The target was an EGF-like domain-containing protein from the sponge Amphimedon queenslandica, possibly a single domain of it. Its binding site combined several short stretches of strand with the adjoining loops, and the binder was a helical miniprotein of 66 residues.

Target sequence: MLQVSTPSFNRTSYQEYSSPAPISLTTSISLSFHPTSSNGLILYIGDVSTTRDFLSLSLVSGRIQLRYDLGSGVAIIASSSVIPLNQWTSVTVNRVRKDGILVVDGVSTNGSSPGFAGLLNPVGNLYIGGGAGGVGGYQVSPNAGSHVGLTGCVDTATLRVNSFGLGAVISSRGVIQCQVDPCSHSPCQNGGSCVSSDLTYSCVCPLGYSGDQCQE

Starting binder: MSIEEEVDEIIDKIKSMSKEDKKKFVKENGLEFSIKLLEAIKEEGLLTPENEKVVNAFLEFLKENQ

The predicted pose of the binder on its target:
């Protein structure tokens, strides 16, 4: 199984990790991610059979949604604004019993799940970027915010659940190394034009210049 | 891992926090949430008398720093 330093997901991709630290009474999550599409599942913890406790973090029409069901109904807590694509966004989730707070780049929103249930008792592992099972099967709760996978990157190295890093990768599908647009930092000198291809760049140099970056 | 272990881990974290660590915690999580967390831990009924004193001290800190 290949492990990449910063995974990139492509709508049908996912990375499965061993069950997180205890999250029954409280759940605290911190992560950064770089979406390239306005819909997609970012993180999912819960039963793949769909009717049990879950917690999910997703993009829904450009807003981040924290959702959880502790057994008596779904909480939905959305970011106050649409987040920009093709940029890194910082997300923090804090839940104690029914009450949750979602913080996106320092701006918080909050909410609560209904009913009496106050403990999160999920069955299953933690998924990043999408749920297992892929095409033709639903591997996440029907009440999760997105049933399509994320398009973009997640910084899994710094991701924390209840202050612990992610466990071992159990399975992975369609994950490649996150890549920075090589032209976004203007690598061509002296008026050269940057063209990106296959995760690399090339420079089309003006007359009188040569070299990989038109430096000569 | 059980709720008892979850509570024990939280208590160990609180015991390790300096005054500055507590201020940072409240800044990051908000005052109301911090109080709700500590009250939830007490309501589970799993605290030793020593650990209940630790939790109550943090609650008093939160009230004084509103």
């Amino acid at each position: 199984m290949l492990q990449v330093s910063t995974p990139s997901f492509n709508r049908t991709s996912y990375q499965e990790y061993s069950s997180p630290a205890p999250i029954s009474l409280t759940t605290s999550i911190s992560l950064s991610f770089h979406p390239t599409s306005s819909n997609g599942l970012i993180l999912y913890i819960g039963d793949v059979s769909t009717t049990r406790d879950f917690l999910s973090l997703s993009l829904v029409s450009g807003r981040i949604q924290l959702r959880y069901d502790l057994g008596s109904g779904v909480a939905i807590i959305a970011s106050s604004s649409v987040i920009p694509l093709n940029q890194w966004t910082s997300v923090t989730v804090n839940r104690v019993r029914k009450d949750g707070i979602l913080v996106v780049d320092g701006v918080s929103t909050n909410g609560s799940s209904p009913g009496f249930a106050g403990l999160l008792n999920p069955v299953g592992n933690l998924y990043i970027g999408g749920g297992a099972g892929g095409v033709g099967g639903y591997q996440v709760s029907p009440n999760a915010g997105s049933h399509v996978g994320l398009t973009g990157c997640v910084d899994t190295a710094t991701l924390r659940v209840n202050s612990f890093g992610l466990g071992a990768v159990i399975s992975s599908r369609g994950v490649i190394q996150c890549q920075v647009d090589p032209c976004s930092h203007s690598p061509c000198q002296n008026g050269g034009s940057c063209v990106s291809s296959d995760l690399t760049y090339s420079c089309v140099c003006p007359l009188g210049y040569s070299g990989d970056q038109c430096q000569e | 891992m059980s709720i008892e272990e979850e509570v024990d881990e939280i208590i160990d974290k609180i015991k390790s926090m300096s005054k500055e660590d507590k201020k940072k915690f409240v800044k990051e999580n908000g005052l109301e949430f911090s109080i709700k967390l500590l009250e939830a831990i007490k309501e589970e009924g799993l605290l030793t008398p020593e650990n209940e004193k630790v939790v109550n001290a943090f609650l008093e800190f939160l009230k004084e720093n509103q």

Initially, the binder's first helix lay along target residues Pro22 to Thr26 and reached Ser163 and Phe164, while its third helix covered target Asn94 to Arg97 and Asp99. All structures and binding changes were computed, with none measured in the laboratory. Each candidate was derived from, and compared with, the best design so far, termed the parent sequence.

## Candidate 1: M1F, I41V, N56D

For M1F, I41V and N56D together, the predicted outcome was essentially unchanged affinity. Met1, in the binder's terminal loop, had rested on target Pro22, and the broader Phe1 also covered Ala21. Val41 grazed target Leu25, whereas Ile41 had made no lasting contact, and position 56 stayed off the interface. The mutations were not retained.

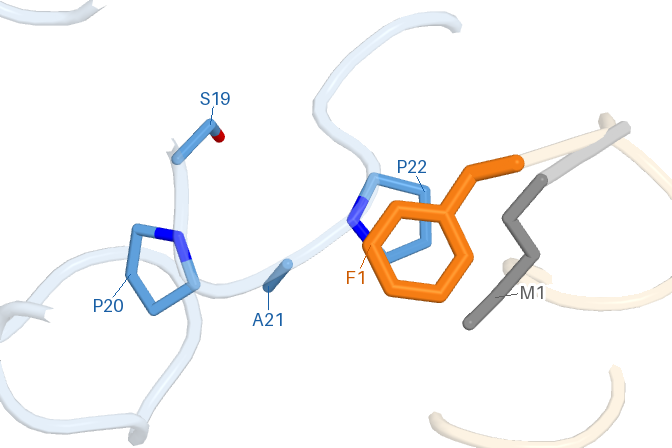
M1F near target Ala21 and Pro22, with the old side chain in gray, the new one in orange and target residues in blue. Only one of the repeated predictions is pictured each time, with dashes for its possible hydrogen bonds; the description keeps to bonds found in a majority of the models.

## Candidate 2: M1F

With M1F alone, the binder was expected to bind about as tightly as before. The ring again extended the contact from target Pro22 to Ala21, and binder Ile3 gained a contact with target Leu25. Aromatic rings generally sit well against proline, but the added contacts brought no evident benefit here, and the parent sequence stood.

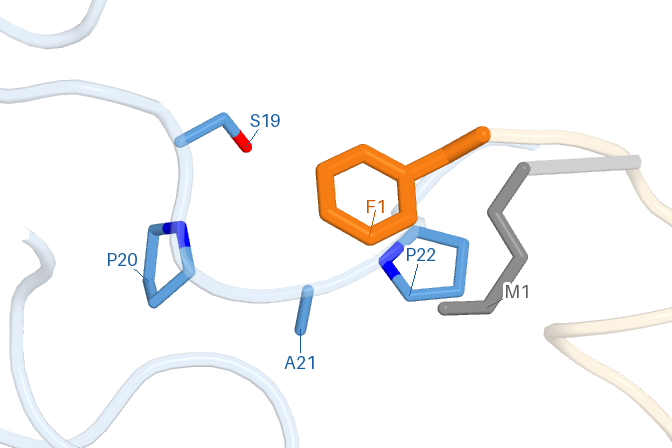
M1F beside target residues Ser19 to Pro22.

## Candidate 3: M1F, N29H, I41V

For M1F, N29H and I41V, the prediction was that binding rose sharply. His29, in the second helix, kept the hydrogen bond that Asn29 had made to target Asn94, while Phe1 and Val41 behaved as before. The binder also shifted, bringing its Glu9 against target Pro22 and its Ala40 against target Leu25. Binder Phe33 lost touch with target Ile101, as did binder Leu37 with target Val96.

Since the other two mutations had appeared in neutral candidates, N29H was a plausible contributor, perhaps because its larger polar ring reseated the binder. It was never tested alone, however. All three were carried forward.

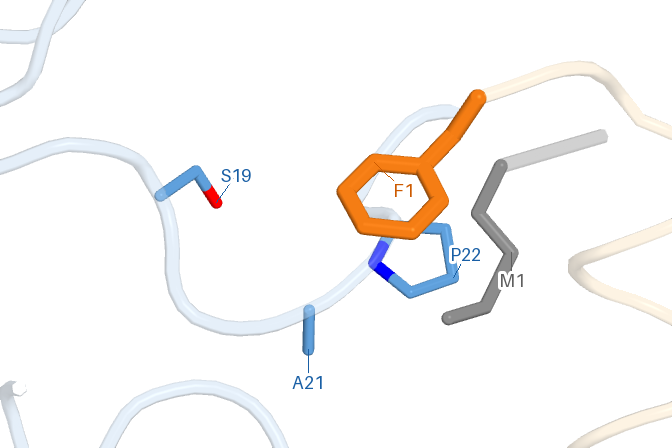
M1F with target Ser19, Ala21 and Pro22.

## Candidate 4: I3L, F25Y

The pair I3L and F25Y was judged favorable for predicted binding. Ile3 had leaned on target Leu25, whereas Leu3 only brushed Leu25 and Leu119. Binder position 25 made no lasting target contact with either ring. A hydrogen bond from binder Lys13 to target Ser163, present in the starting design, reappeared, but the local contacts offered little explanation for the gain. Both mutations entered the parent sequence.

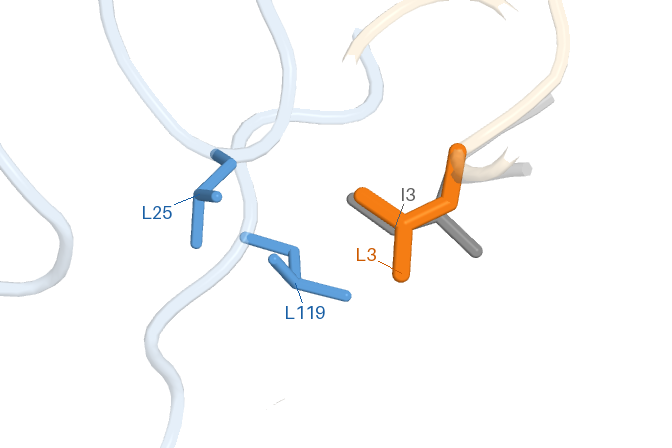
I3L near target Leu25 and Leu119.

## Candidate 5: E6R

For E6R, the predicted outcome was a large loss of affinity. Glu6, in the first helix, had nestled against target Pro22 through Leu25 and hydrogen-bonded to the backbone of Ser24, Leu25 and Thr26. With arginine, the binder could not be placed reliably. A carboxylate can accept hydrogen bonds from several backbone amides at once, a role that arginine, a donor, presumably could not fill. The mutation was discarded.

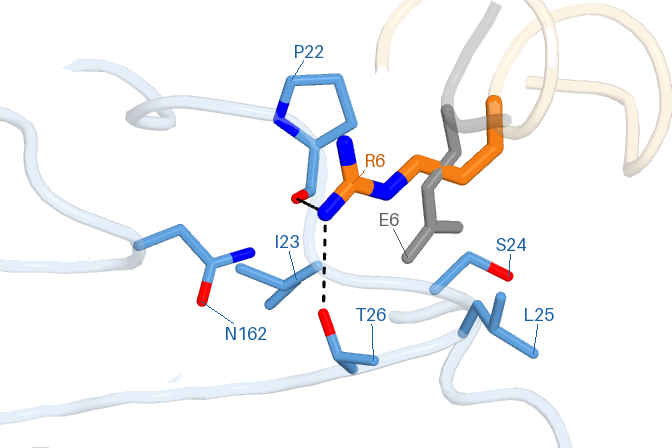
E6R beside target residues Pro22 to Thr26.

## Candidate 6: L3V, F33W

With L3V and F33W, the binder was expected to bind far less tightly. Val3 settled on target Leu119 but no longer brushed Leu25. Trp33, in the third helix, covered target Asn94, Arg95 and Val96 just as Phe33 had, and binder Glu6 gained a further hydrogen bond to target Thr26. These contacts did not explain the decline, although the bulkier indole may have fitted less well. Neither mutation was kept.

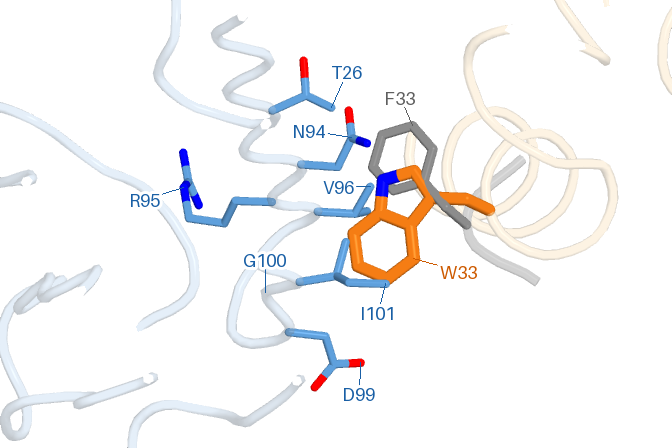
F33W among target Thr26, Asn94, Arg95, Val96 and Ile101.

## Candidate 7: H29N, F33I

For H29N with F33I, predicted binding fell steeply. His29 had both pressed against and hydrogen-bonded to target Asn94, and Phe33 had spanned Asn94 to Val96. Without them, no dependable binding arrangement emerged. Removing two neighboring rings may have left this strand poorly covered, though their effects could not be separated. The parent sequence was retained.

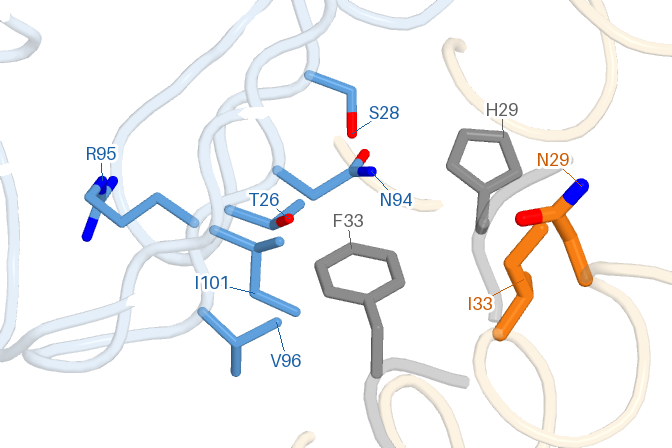
F33I and H29N overlaid on the parent's pose, near target Asn94, Arg95 and Val96.

## Candidate 8: E9I

The mutation E9I was judged an improvement in predicted binding. In the parent sequence, Glu9 of the first helix lay against target Phe164, while Ile9 contacted both Phe164 and Pro22. These nonpolar partners offer a carboxylate no compensation for shedding water, which probably explained the preference for isoleucine. E9I was carried forward.

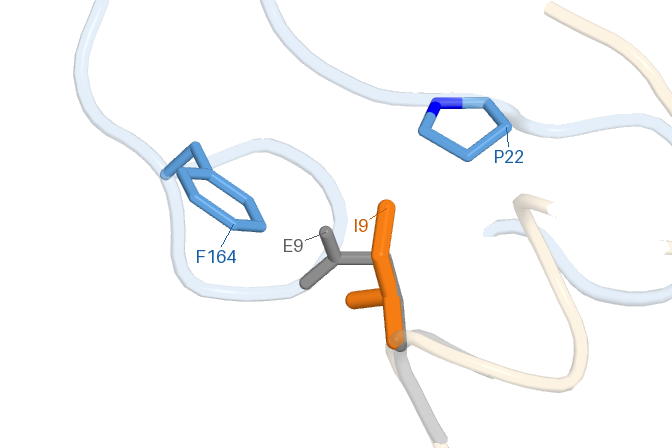
E9I with target Pro22 and Phe164.

## Candidate 9: E6W

For E6W, the predicted outcome was a severe loss of affinity. The glutamate's hydrogen bonds to the backbone of target Ser24 to Thr26 gave way to an uncertain placement of the whole binder. Tryptophan offered more surface but, like arginine, no comparable acceptor. It was rejected.

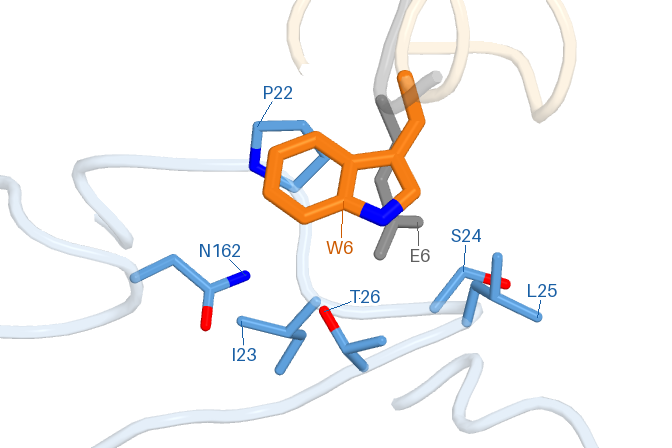
E6W beside target residues Pro22 to Thr26.

## Candidate 10: F1L, K36N

With F1L and K36N, the binder was expected to bind less tightly. Leu1 did not maintain the phenylalanine's contacts with target Ala21 and Pro22. Lys36 had lain across target Val96 and formed a salt bridge with Asp99, but the shorter, neutral Asn36 only skimmed Val96. Binder Phe33 also lost contact with target Arg95. Either mutation could have been responsible, and both were dropped.

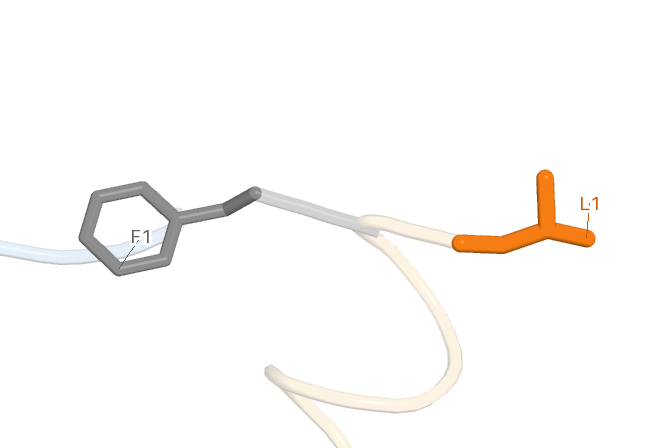
F1L, with the parent overlaid on the new pose and no target residue near enough to be drawn.

## Candidate 11: F33N, A40D

For F33N with A40D, predicted binding was sharply down. Asn33 exchanged the ring's coverage of target Asn94 to Val96 for glancing contacts with Val96 and Ile101. Ala40 had fitted against target Leu25 and Arg97, with a backbone hydrogen bond to the latter. Asp40 formed a salt bridge with Arg97 but lost that hydrogen bond and the Leu25 contact.

Binder Glu43 meanwhile lost its own bridge to Arg97, and binder Ile9 and Glu44 parted from target Phe164 and Leu25, respectively. The new charge pair and a regained hydrogen bond from binder His29 to target Asn94 apparently could not offset these losses. The parent sequence stood.

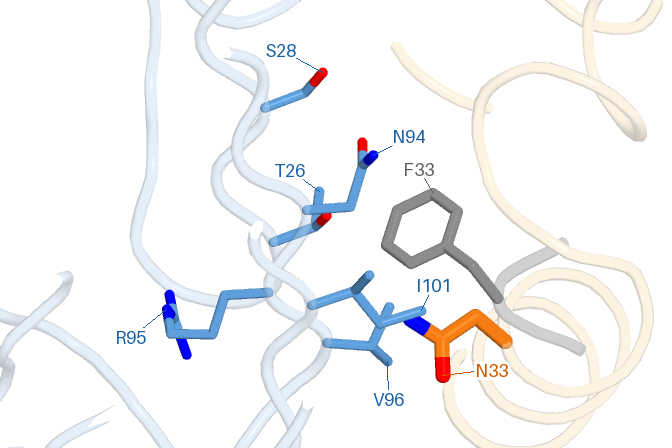
F33N near target Asn94, Arg95, Val96 and Ile101.

## Candidate 12: I9M, V41A

The pair I9M and V41A was judged unfavorable for predicted binding. Met9 retained the isoleucine's contacts with target Pro22 and Phe164, Ala41 grazed target Leu25 as valine had, and binder His29 hydrogen-bonded to target Asn94. The contacts thus left the loss unexplained, though methionine's flexibility or alanine's smaller volume may have mattered. Neither was adopted.

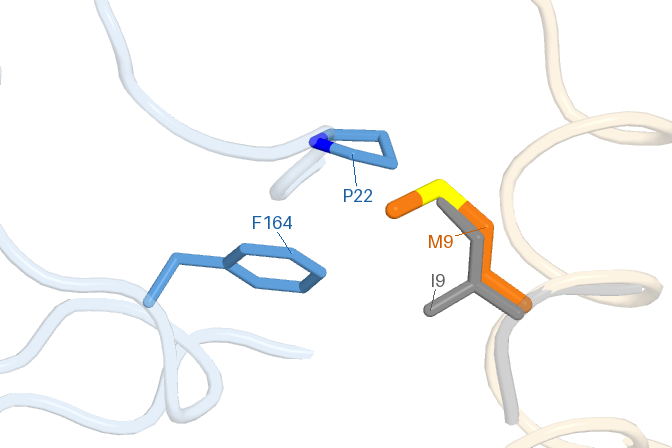
I9M with target Pro22 and Phe164.

## Candidate 13: F33G, K36L

For F33G with K36L, the predicted outcome was a large drop in affinity. Gly33 kept only a faint contact with target Val96 where the ring had covered three residues. Leu36 still met Val96 but could not pair with target Asp99, and binder Ala40 lost contact with target Leu25. Reduced packing, the missing salt bridge and glycine's tendency to destabilize helices may all have contributed. The candidate was set aside.

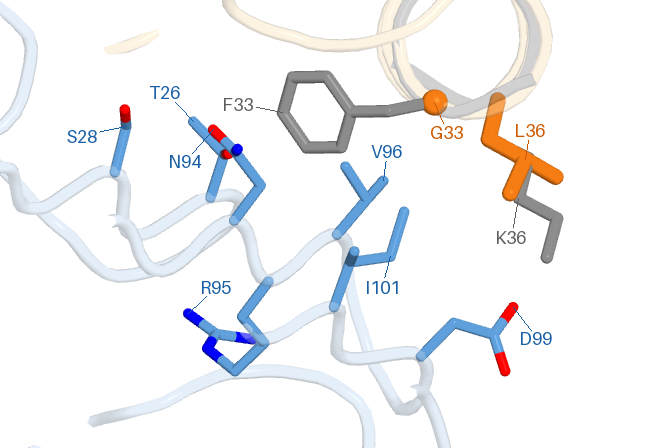
F33G and K36L near target Asn94 to Val96 and Asp99.

## Candidate 14: E6L, E43M, E44L

With E6L, E43M and E44L, the binder was expected to bind much more weakly. Glu6 had gripped the target backbone, Glu43 and Glu44 had formed salt bridges with target Arg97, and Glu44 had also rested on target Leu25. The nonpolar replacements could supply none of these polar interactions, and no convincing complex was obtained. Because other mutations at position 6 had been as damaging on their own, the importance of the Arg97 bridges remained unresolved. The parent sequence was kept.

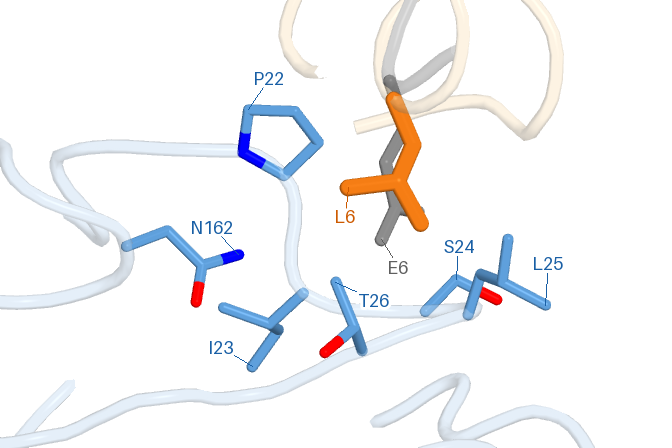
E6L overlaid on the parent's pose, beside target Pro22 to Thr26.

## Candidate 15: L3E, E6P

For L3E with E6P, predicted binding fell markedly, and the binder's position became uncertain. Glu3 put a charge where leucine had brushed the nonpolar target residues Leu25 and Leu119. Pro6 removed the carboxylate that bound the target backbone and may also have distorted the first helix. A glutamate one turn away evidently did not compensate, and neither mutation was retained.

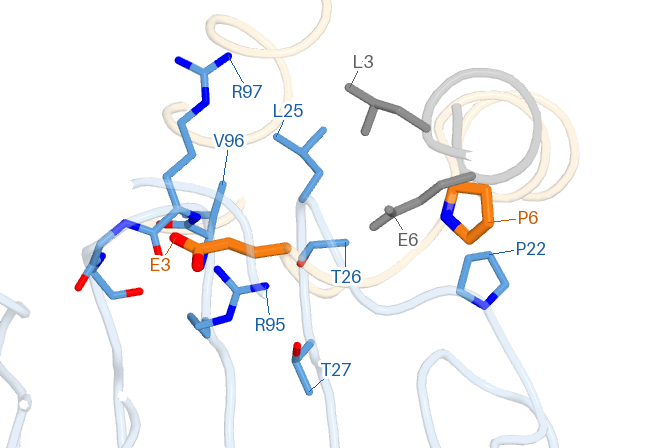
E6P and L3E overlaid on the parent's pose, with target Pro22, Leu25, Thr26 and Arg95 to Asp99.

## Candidate 16: E6S, K13F, A40L

The combination of E6S, K13F and A40L was judged strongly unfavorable for predicted binding, and it gave no reliable complex. Serine was probably too short to reproduce the glutamate's backbone hydrogen bonds. Phe13 could not replace the lysine's hydrogen bond to target Ser163, and Leu40 may have crowded the space that alanine occupied beside target Leu25 and Arg97. These effects were not separable, and the candidate was discarded.

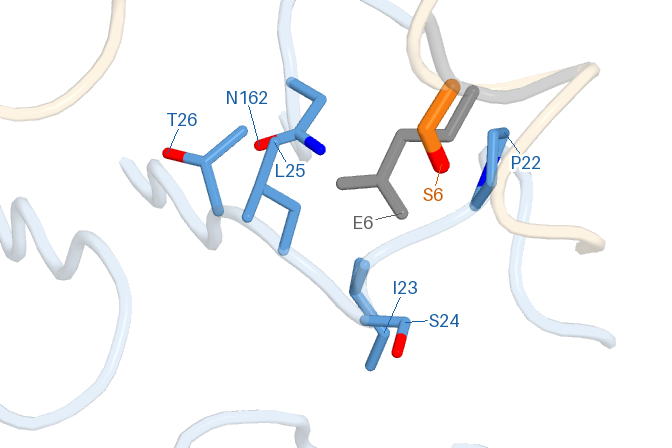
E6S overlaid on the parent's pose, beside target Pro22 to Thr26.

## The resulting design

The best design was candidate 8, which carried M1F, I3L, E9I, F25Y, N29H and I41V. Its interface was modelled with confidence, and its predicted binding far exceeded that of the starting binder.

Final binder: FSLEEEVDIIIDKIKSMSKEDKKKYVKEHGLEFSIKLLEAVKEEGLLTPENEKVVNAFLEFLKENQ

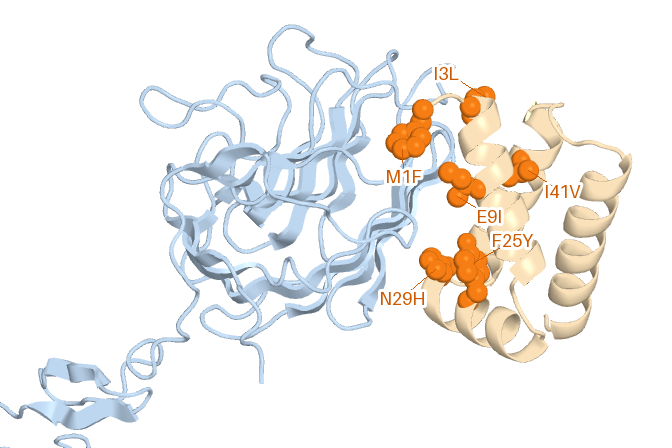
The final complex, with the target in pale blue, the binder in pale orange and the mutated side chains as orange spheres.

The predictions most clearly favored glutamate at binder position 6, facing the backbone of target Ser24 to Thr26, and a nonpolar isoleucine at position 9, against target Pro22 and Phe164. Evidence from combined mutations also supported histidine at position 29, beside target Asn94, and phenylalanine at position 33, over target Asn94 to Val96. Less certainly, the predictions favored keeping a small alanine at position 40 and the binder's polar pairings: Lys36 with target Asp99, Glu43 and Glu44 with target Arg97, and Lys13 with target Ser163. The changes to avoid were replacement of Glu6 or Phe33, since every candidate that altered either was predicted to bind far more weakly, whether the new side chain was larger or smaller.